# Tuning an antibody Fv against an IrrE-like domain

The target is an IrrE N-terminal-like domain-containing protein from Butyrivibrio hungatei, possibly just one domain of it. The binder is an antibody Fv. Every structure and outcome here is computed, and no affinity has been measured.

Target sequence: MRDFKVNICGVPHEVVFKDDSFTACETHFGEIKYKECKITLSTGMPPEMEKQTLIHEMVHGFFTHLGYNNLAGDEVLVQSLAQAMAQSFEVKKEL

Starting design: VH: EVQLVESGGGLVQPGRSLTLSCGASGFTFHIYFMHWVRQAPGKGLEWVSGIFTYNSFTGYADSVKGRFIISRDNAKNSLYLHMRSLTAEDTALYYCAKSLGRFHHKKGGLDYWGQGTLVTVSS VL: QSVLTQPPSVSAAPGQKVAISCSGSTSILGKFFVSWYQQFPGTAPKLLLYDNNKRPSGIPDRFSGSKSGTSATLGITGLQTGDEAVYFCSTWDYRHLIVLFGGGTKLTVL

Backbone model:
């Protein structure tokens, strides 16, 4: 099963995979869309890179849902937390 | 200001080992891909190795696979290249280089380079 | 670095324009962004262009880039004697953590 859900502060988000494009507007390995409750990840990433990218989007989601919008916009902090968490935790995936 | 300073180069005999170091400053080291690139005298650039955000995810050129190990110490803002089984073909100026994009971005290119450390492999 | 091919040298007069080509496979140039580096003798390479055609701060707009199919091109207009250097193309295959360089092109400004 490729697609799965992750829980972000009690809200299920669908994780979906999308092909890379160098000519598209997509310049990132992952994206979270809050209104859609959806995380999009690039296909073809090595497993450890995919895990960090997923956690990076989830950390954006954590800060946003907890009301820490300034921290949610701090990409350095978000990535720093994501790589720390990736070394210590596994992502709880549902369905 | 971003600075990358390589050290540890020198004259070594074939078959020996050598460890290169790169000290980084002026940027948030731990969220960027880091690379070693070498240039033999009078020759072009050859990418040697790259390392992701921690030591378990690395890439190597075929010419060094199984002989070289890249590592980083994010607490010390330091990048390393452990080179084993050196041959004359490894003689080069070794550059430390930083990726332009943070981990999360697909931006290509190596935007900052050190001045290099010379490795000479000769009997 | 046999995957990216560049001409060994090009030349043109001051004030003229030049194009430096970089050829590679569909699996590399068809998928990944190209960057270009300028290297003067005795110095480290300098990033000239990234993401096919984007200039870092401080690079004048007479340096331009394009990519089409299996080929990428660095264009330089208004050539100056100070542009005499070696130019390298490169790709960043972040999916496999591989960086490739072309063999380099020496530009002579006559």
């Amino acid at each position: 099963m490729r697609d799965f859900k992750v829980n972000i502060c009690g809200v299920p988000h669908e994780v979906v995979f999308k092909d890379d494009s160098f000519t598209a507007c997509e310049t990132h390995f992952g994206e979270i869309k809050y209104k859609e409750c959806k995380i999009t990840l690039s296909t073809g990433m090595p497993p450890e890179m995919e895990k960090q990218t997923l956690i990076h989007e989830m950390v954006h989601g954590f800060f946003t849902h907890l009301g820490y919008n300034n921290l949610a916009g701090d990409e350095v902090l978000v990535q720093s937390l994501a790589q720390a968490m990736a070394q210590s935790f596994e992502v709880k995936k549902e369905l | 200001e971003v600075q990358l300073v390589e050290s540890g180069g020198g004259l070594v005999q074939p078959g020996r080992s050598l460890t290169l170091s790169c000290g980084a400053s002026g940027f948030t080291f731990h969220i960027y891909f880091m690379h070693w690139v070498r240039q033999a005298p009078g020759k072009g650039l050859e990418w040697v190795s790259g390392i992701f955000t921690y030591n378990s995810f690395t890439g190597y050129a075929d010419s060094v696979k199984g002989r070289f190990i890249i590592s980083r110490d994010n607490a010390k803002n330091s990048l390393y290249l452990h080179m084993r089984s050196l041959t004359a073909e490894d003689t080069a100026l070794y550059y430390c280089a930083k990726s332009l994009g943070r981990f999360h971005h697909k931006k290509g290119g190596l935007d900052y380079w050190g001045q290099g450390t010379l490795v000479t492999v000769s009997s | 670095q046999s995957v990216l091919t560049q001409p060994p040298s090009v030349s043109a007069a001051p004030g003229q324009k030049v194009a430096i080509s970089c050829s590679g496979s569909t699996s590399i140039l068809g998928k990944f962004f190209v960057s270009w580096y300028q290297q003067f003798p005795g110095t480290a390479p300098k990033l000239l262009l990234y993401d096919n055609n984007k200039r870092p701060s401080g690079i004048p707009d007479r340096f331009s880039g394009s990519k089409s199919g299996t080929s990428a091109t660095l264009g330089i207009t208004g050539l100056q004697t100070g542009d005499e250097a070696v130019y390298f193309c490169s790709t960043w295959d972040y999916r496999h953590l591989i960086v490739l360089f072309g063999g380099g092109t020496k530009l002579t400004v006559l």

The site combines a helical surface, including M49, Q52, E75, V76, Q79 and Q83, with a largely looped region that includes D19, D20, T27 to F29 and T43 to P46.

Binder residues carry VH or VL, and bare residue names belong to the target. Numbering is sequential along each chain. Each variant builds on the running best, initially the starting design.

## VH I31R + VL F33Y

VH I31, in CDR-H1, rests against V76 and Q79, while VL F33 has no steady contact. Is this variant predicted to bind worse than the running best? Yes, much worse.

The arginine keeps only V76, the tyrosine grazes E26 and T27, and VH H30 loses its hydrogen bonds to S80 and Q83. A long, charged side chain may unsettle CDR-H1, though either swap could contribute.

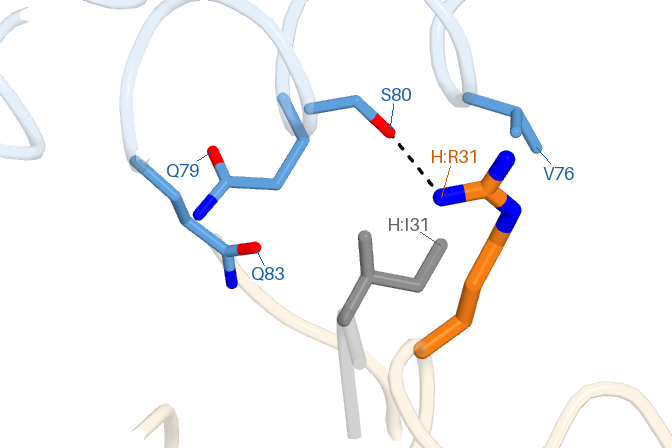
VH I31R near V76, Q79, S80 and Q83, with the old side chain gray, the new one orange and target residues blue. Here and below, any dashes link polar atoms that lie close in one sampled model; some don't hold up in repeat predictions, and the text doesn't count them.

## VH F103M

VH F103, in CDR-H3, nestles among M49, Q52, T53 and Q79. Should we expect methionine to bind worse? No, about the same, so the running best stands.

Methionine retains only Q79. The contacts don't explain why so little changes, but the ring appears replaceable.

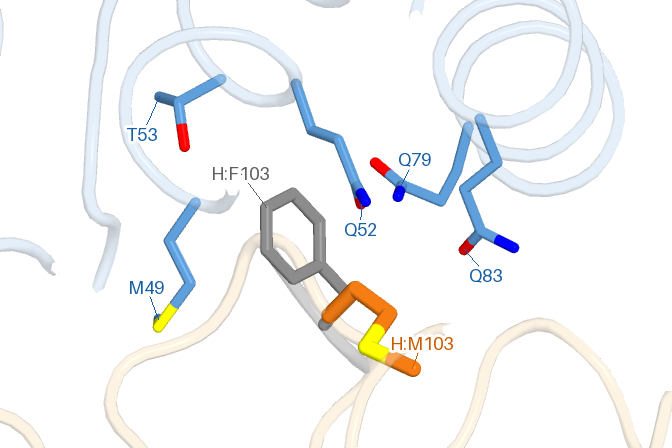
VH F103M beside M49, Q52, T53 and Q79.

## VL Y94F

VL Y94, in CDR-L3, hydrogen-bonds to D20 and leans on F29. Does removing its hydroxyl loosen the predicted hold? No, the hold is essentially unaffected, and tyrosine stays.

Phenylalanine keeps F29, and VL R95 gains a salt bridge to D19. The D20 bond seems dispensable, or is compensated.

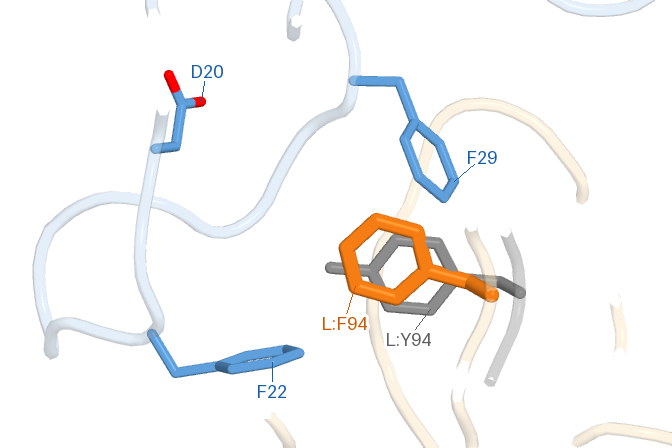
VL Y94F with D20, F22 and F29.

## VH F52N + VH R102Y

VH F52, in CDR-H2, only brushes Q52, and VH R102 lies against E75. True or false: these swaps strengthen predicted binding. True, and the variant becomes the running best.

Tyrosine hydrogen-bonds to E75 and contacts both it and Q79. Asparagine sits lightly near M49 and Q52, while VH T53 gains a hydrogen bond to Q83. A ring with a polar tip plausibly suits this surface, but the swaps share the credit.

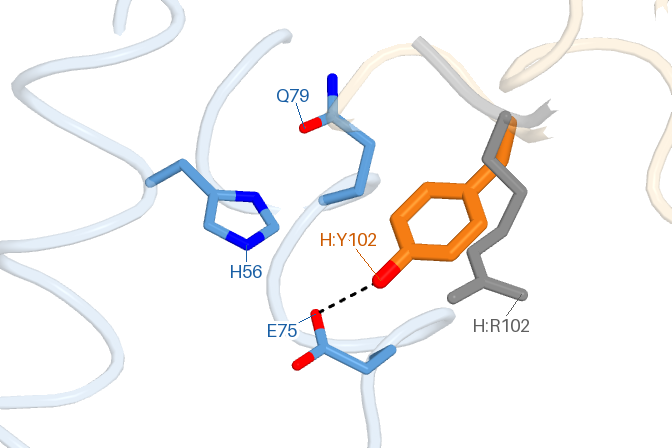
VH R102Y beside H56, E75 and Q79.

## VH I31L + VH N52D

VH I31 touches V76 and Q79, and VH N52 skims M49 and Q52. What's the predicted verdict? Strongly unfavorable.

Leucine keeps both partners and adds S80, but nearby VH T28 and VH H30 lose packing. Aspartate hardly reaches Q52. Altered branching or a negative charge near E48 could be responsible.

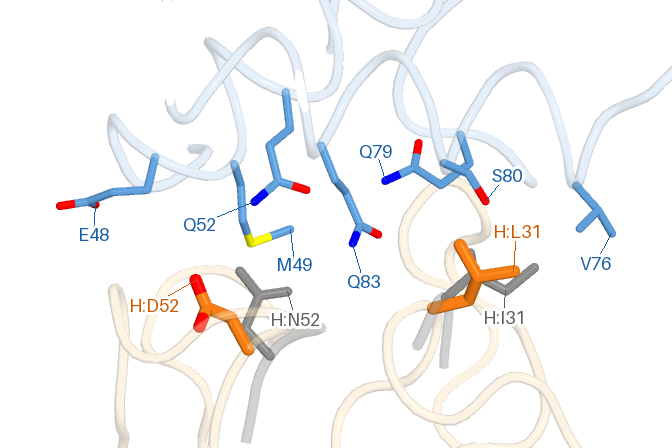
VH I31L + VH N52D with E48, Q52, V76, Q79 and S80.

## VH N52H + VL R95N

VH N52 makes only glancing contact, whereas VL R95 now forms a salt bridge with D20 and touches G44. Is this variant worse in the model? Yes, it is worse.

Histidine stays marginal, VL N95 keeps only G44, and VH T53 loses its bond to Q83. Removing a positive charge beside an acidic patch is one likely cost.

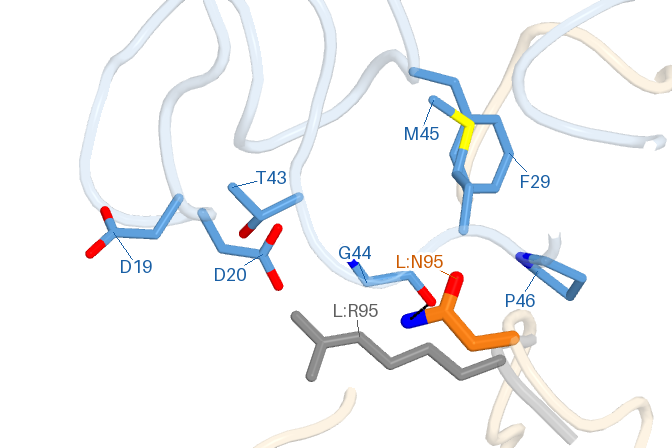
VL R95N near D19, D20, T43 and G44.

## VH K106Y + VL Y94F

VH K106, in CDR-H3, forms a salt bridge with D20, hydrogen-bonds to S42, pairs backbones with T27 and runs along T27 to F29. VL Y94 contacts D20 and F29. Should this pair bind worse? Yes, the prediction is far worse.

VH Y106 keeps just the backbone bond and F29, while VL F94 touches F29 and M49. Since VL Y94F was tolerated earlier, suspicion falls on the lost lysine, although removing both D20 partners together may compound the damage.

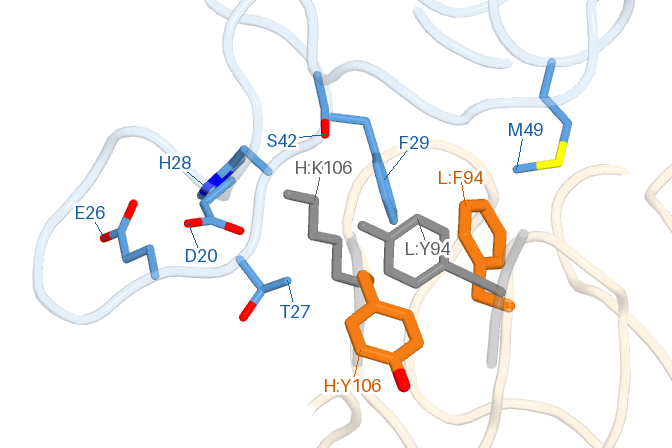
VH K106Y + VL Y94F around D20, T27, H28, F29 and S42.

## VH I31T + VH F57V

VH I31 meets V76 and Q79, and VH F57, in CDR-H2, covers P46 and M49. Do smaller side chains reduce the modelled hold? Yes, sharply.

Threonine loses V76, valine loses M49, and VH Y102 no longer hydrogen-bonds to E75. Thinner hydrophobic packing is a plausible cause.

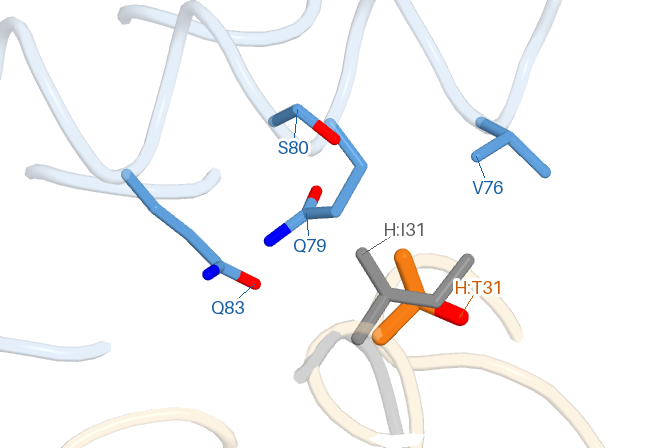
VH I31T near V76, Q79, S80 and Q83.

## VH T58A

VH T58, in CDR-H2, makes no lasting contact with the target. True or false: alanine improves computed binding. True, giving a new running best.

Alanine makes no contact either. VH F33 gains F29 and VH F57 gains E48, while VH T28 and VH Y102 shed some packing. The benefit is presumably indirect, perhaps through how the loop sits.

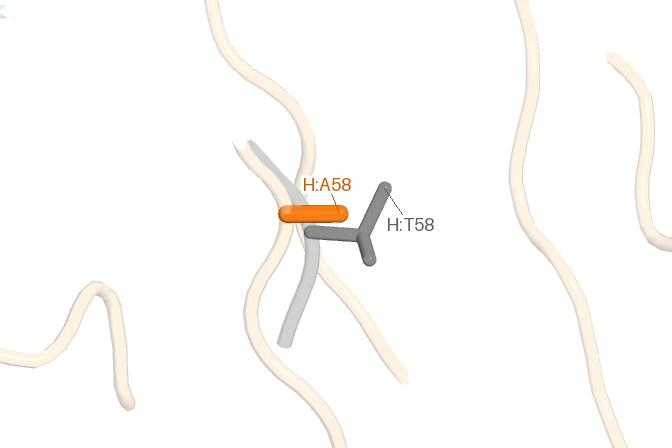
VH T58A, with no target residue close enough to draw.

## VH L100A + VL K31R + VL Y94W

Neither VH L100, in CDR-H3, nor VL K31, in CDR-L1, steadily touches the target. VL Y94 contacts D20 and F29. What's the model's verdict? Favorable: stronger binding, and all three swaps carry forward.

VL R31 forms a salt bridge with D19. Tryptophan gives up D20 but spans F29 and M45, VL R95 gains hydrogen bonds to T43, and alanine remains out of contact. Charge pairing and a broader ring may both help, though neither is isolated.

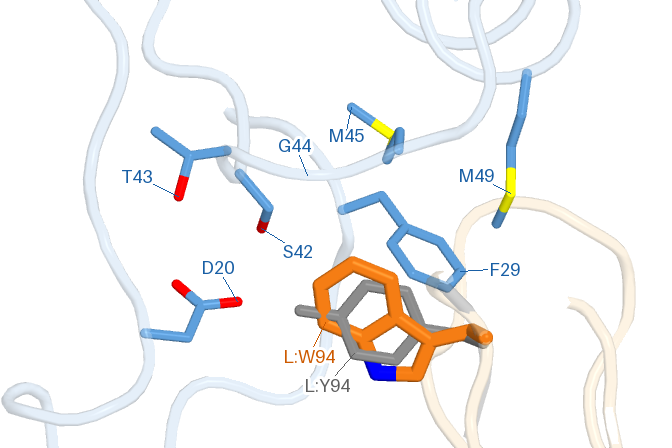
VL Y94W beside D20, F29 and M45.

## VH I31G + VH S56Y + VH F103L

VH I31 sits against V76 and Q79, VH S56 grazes E48, and VH F103 contacts M49, Q52, T53 and Q79. Is this variant predicted to be worse? Yes, by a wide margin.

Tyrosine reaches E48 and Q87, but glycine and leucine have no steady contacts, and hydrogen bonds to Q52, E75 and Q83 disappear. The new packing apparently cannot repay those losses.

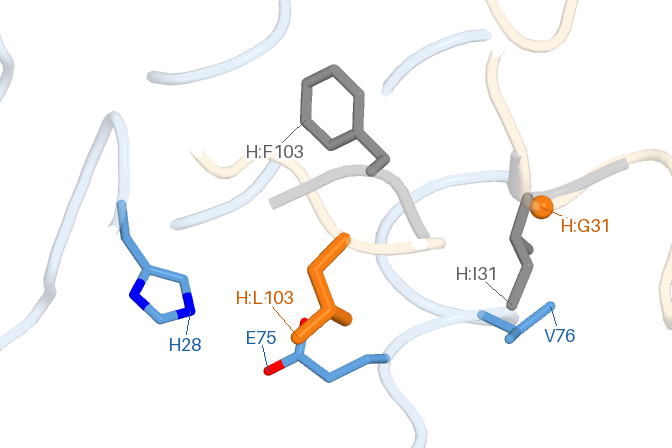
VH F103L + VH I31G near H28, E75 and V76, with the old binder laid onto the new pose.

## VH Y102Q + VH K106P

VH Y102 engages E75 and Q79, while VH K106 ties together D20, S42 and the T27 to F29 stretch. Should we expect weaker binding? Yes, far weaker than the running best.

Glutamine only skims the helix, and proline keeps just F29. Proline has neither lysine's charge nor a backbone NH, which may explain its lost bonds, and losing the tyrosine ring probably adds to the cost.

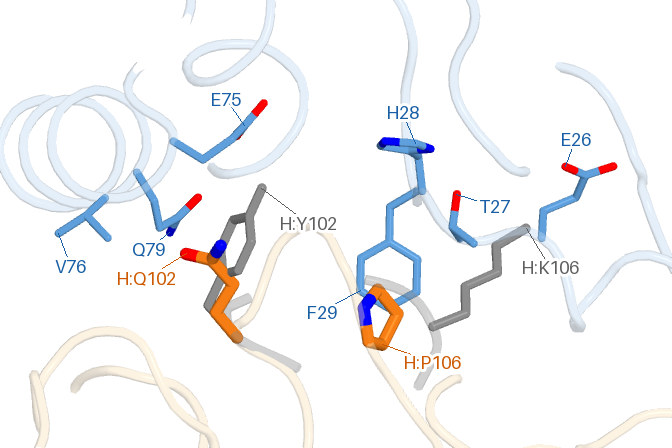
VH K106P + VH Y102Q with T27, H28, F29, E75 and Q79.

## VH T53S + VH S56K

VH T53 hydrogen-bonds to Q52 and Q83, and VH S56 lies at the edge of E48. Does this pair reduce the predicted hold? Yes, greatly.

Serine keeps only Q83, and lysine finds no partner despite the nearby acid. VH N52 also loses the bond it has by now formed with Q52. Threonine's methyl group may help orient this polar network.

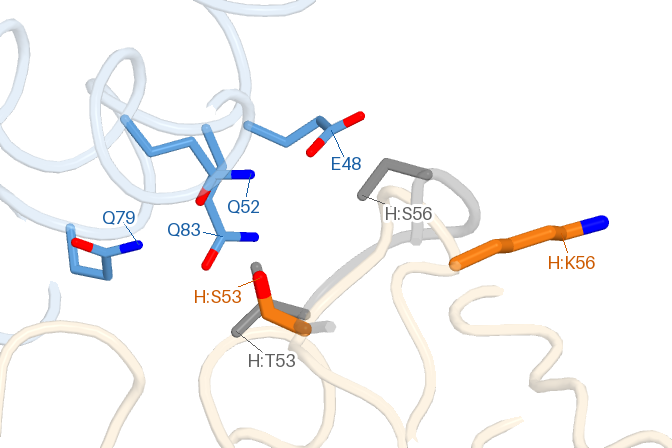
VH T53S + VH S56K near E48, Q52, Q79 and Q83.

## VH N52H + VH F103L + VL L97K

VH N52 hydrogen-bonds to Q52, VH F103 lies between M49, Q52, T53 and Q79, and VL L97, in CDR-L3, touches P46. True or false: these swaps strengthen binding in the model. False; it gets much weaker.

The binder shifts position. Histidine merely brushes M49, leucine keeps only Q79, and lysine loses P46. Methionine at VH 103 was tolerated with that same remaining contact, so leucine's shape or the other swaps may be to blame.

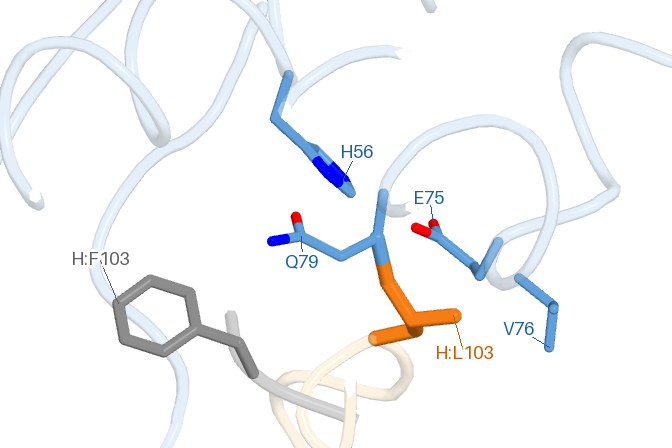
VH F103L near H56, E75, V76 and Q79, with the old binder laid onto the new pose.

## VL W94L + VL L97I

VL W94 spans F29 and M45, and VL L97 rests on P46. What's the computed verdict? Unfavorable: weaker binding.

Leucine keeps F29 but misses M45, isoleucine misses P46, and VL W92 loses F29. This hydrophobic patch seems to need reach and shape as well as nonpolar character.

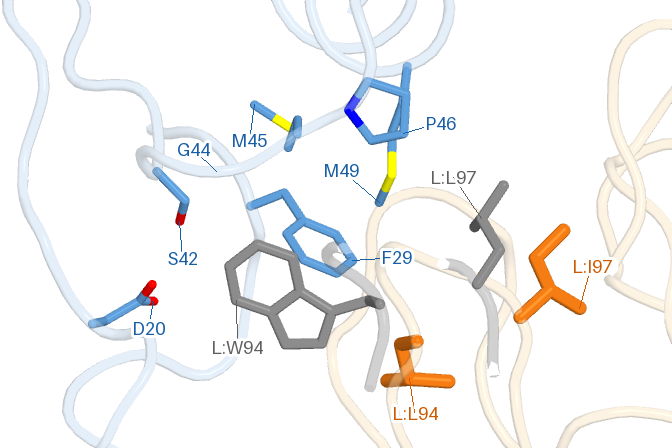
VL W94L + VL L97I around F29, M45 and P46.

## VH F103W + VL R95N

VH F103 touches M49, Q52, T53 and Q79. VL R95 now pairs with D19, hydrogen-bonds to T43 and contacts G44. Is this variant worse by prediction? Yes, far worse.

Tryptophan gains a hydrogen bond to Q79 but loses T53. Asparagine engages only G44, and VH Y102 and VL W94 each lose packing. The missing charge may matter again, and the larger ring may displace its neighbors.

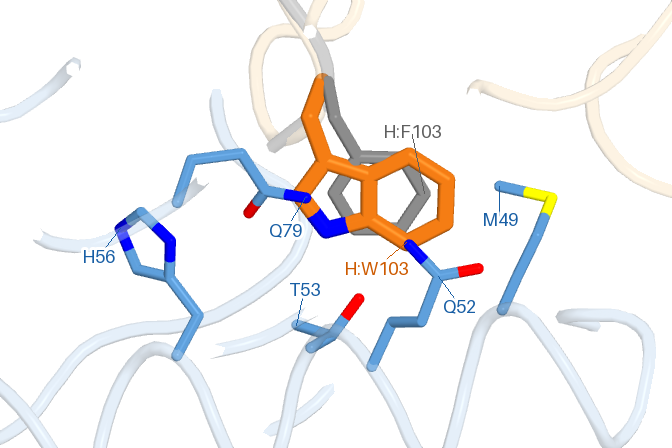
VH F103W among M49, Q52, T53, H56 and Q79.

## VH F57A

VH F57 now lies against E48 and M49. Should alanine bind worse? No, it is predicted to be about the same, and phenylalanine stays.

Alanine hardly contacts P46 and E48, but VH S56 picks up E48 and VL L97 picks up M49, perhaps compensating. This also hints that VH I31T was the costly partner of VH F57V, albeit on an earlier background.

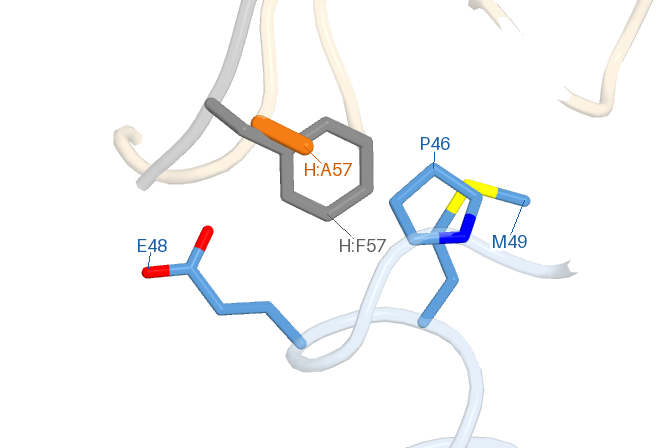
VH F57A near P46, E48 and M49.

## The final design

The overall best carries VH F52N + T58A + L100A + R102Y and VL K31R + Y94W. It is predicted to bind far better than the start, with a confidently modelled interface.

Final sequence: VH: EVQLVESGGGLVQPGRSLTLSCGASGFTFHIYFMHWVRQAPGKGLEWVSGINTYNSFAGYADSVKGRFIISRDNAKNSLYLHMRSLTAEDTALYYCAKSAGYFHHKKGGLDYWGQGTLVTVSS VL: QSVLTQPPSVSAAPGQKVAISCSGSTSILGRFFVSWYQQFPGTAPKLLLYDNNKRPSGIPDRFSGSKSGTSATLGITGLQTGDEAVYFCSTWDWRHLIVLFGGGTKLTVL

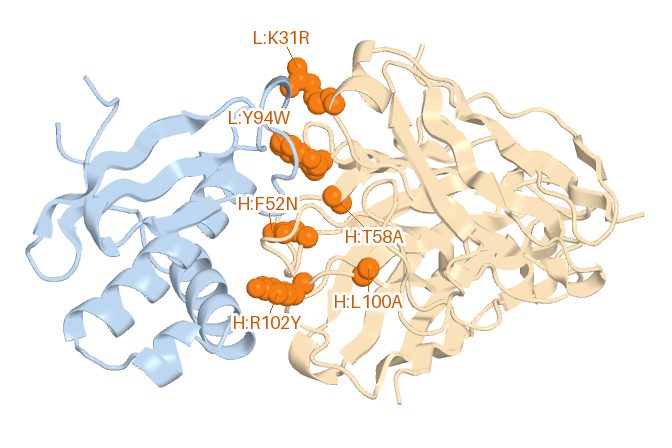
The final complex, with the target pale blue, the binder pale orange and side chains that differ from the start as orange spheres.

## What this target wants

On the helices, the predictions favor a compact hydrophobic isoleucine at VH 31 against V76 and Q79, and tyrosine at VH 102 for E75. Polar VH H30, VH N52 and VH T53 supply hydrogen bonds to S80, Q52 and Q83. VH 103 accepts phenylalanine or methionine, VH 57 can spare its ring, and alanine is favored at VH 58.

Around the loops, they favor positive charges at VH 106, VL 31 and VL 95, facing D19 and D20. A broad aromatic at VL 94 covers F29 and M45, and leucine at VL 97 reaches P46. VH H104 and VH H105, never swapped, hold the H28 region, with VH H104 also bonding to E57.

The predictions discourage replacing VH I31, removing the charge at VH 106 or VL 95, and putting leucine or tryptophan at VH 103. Each of those swaps came with others, so the warnings are inferences from combined changes.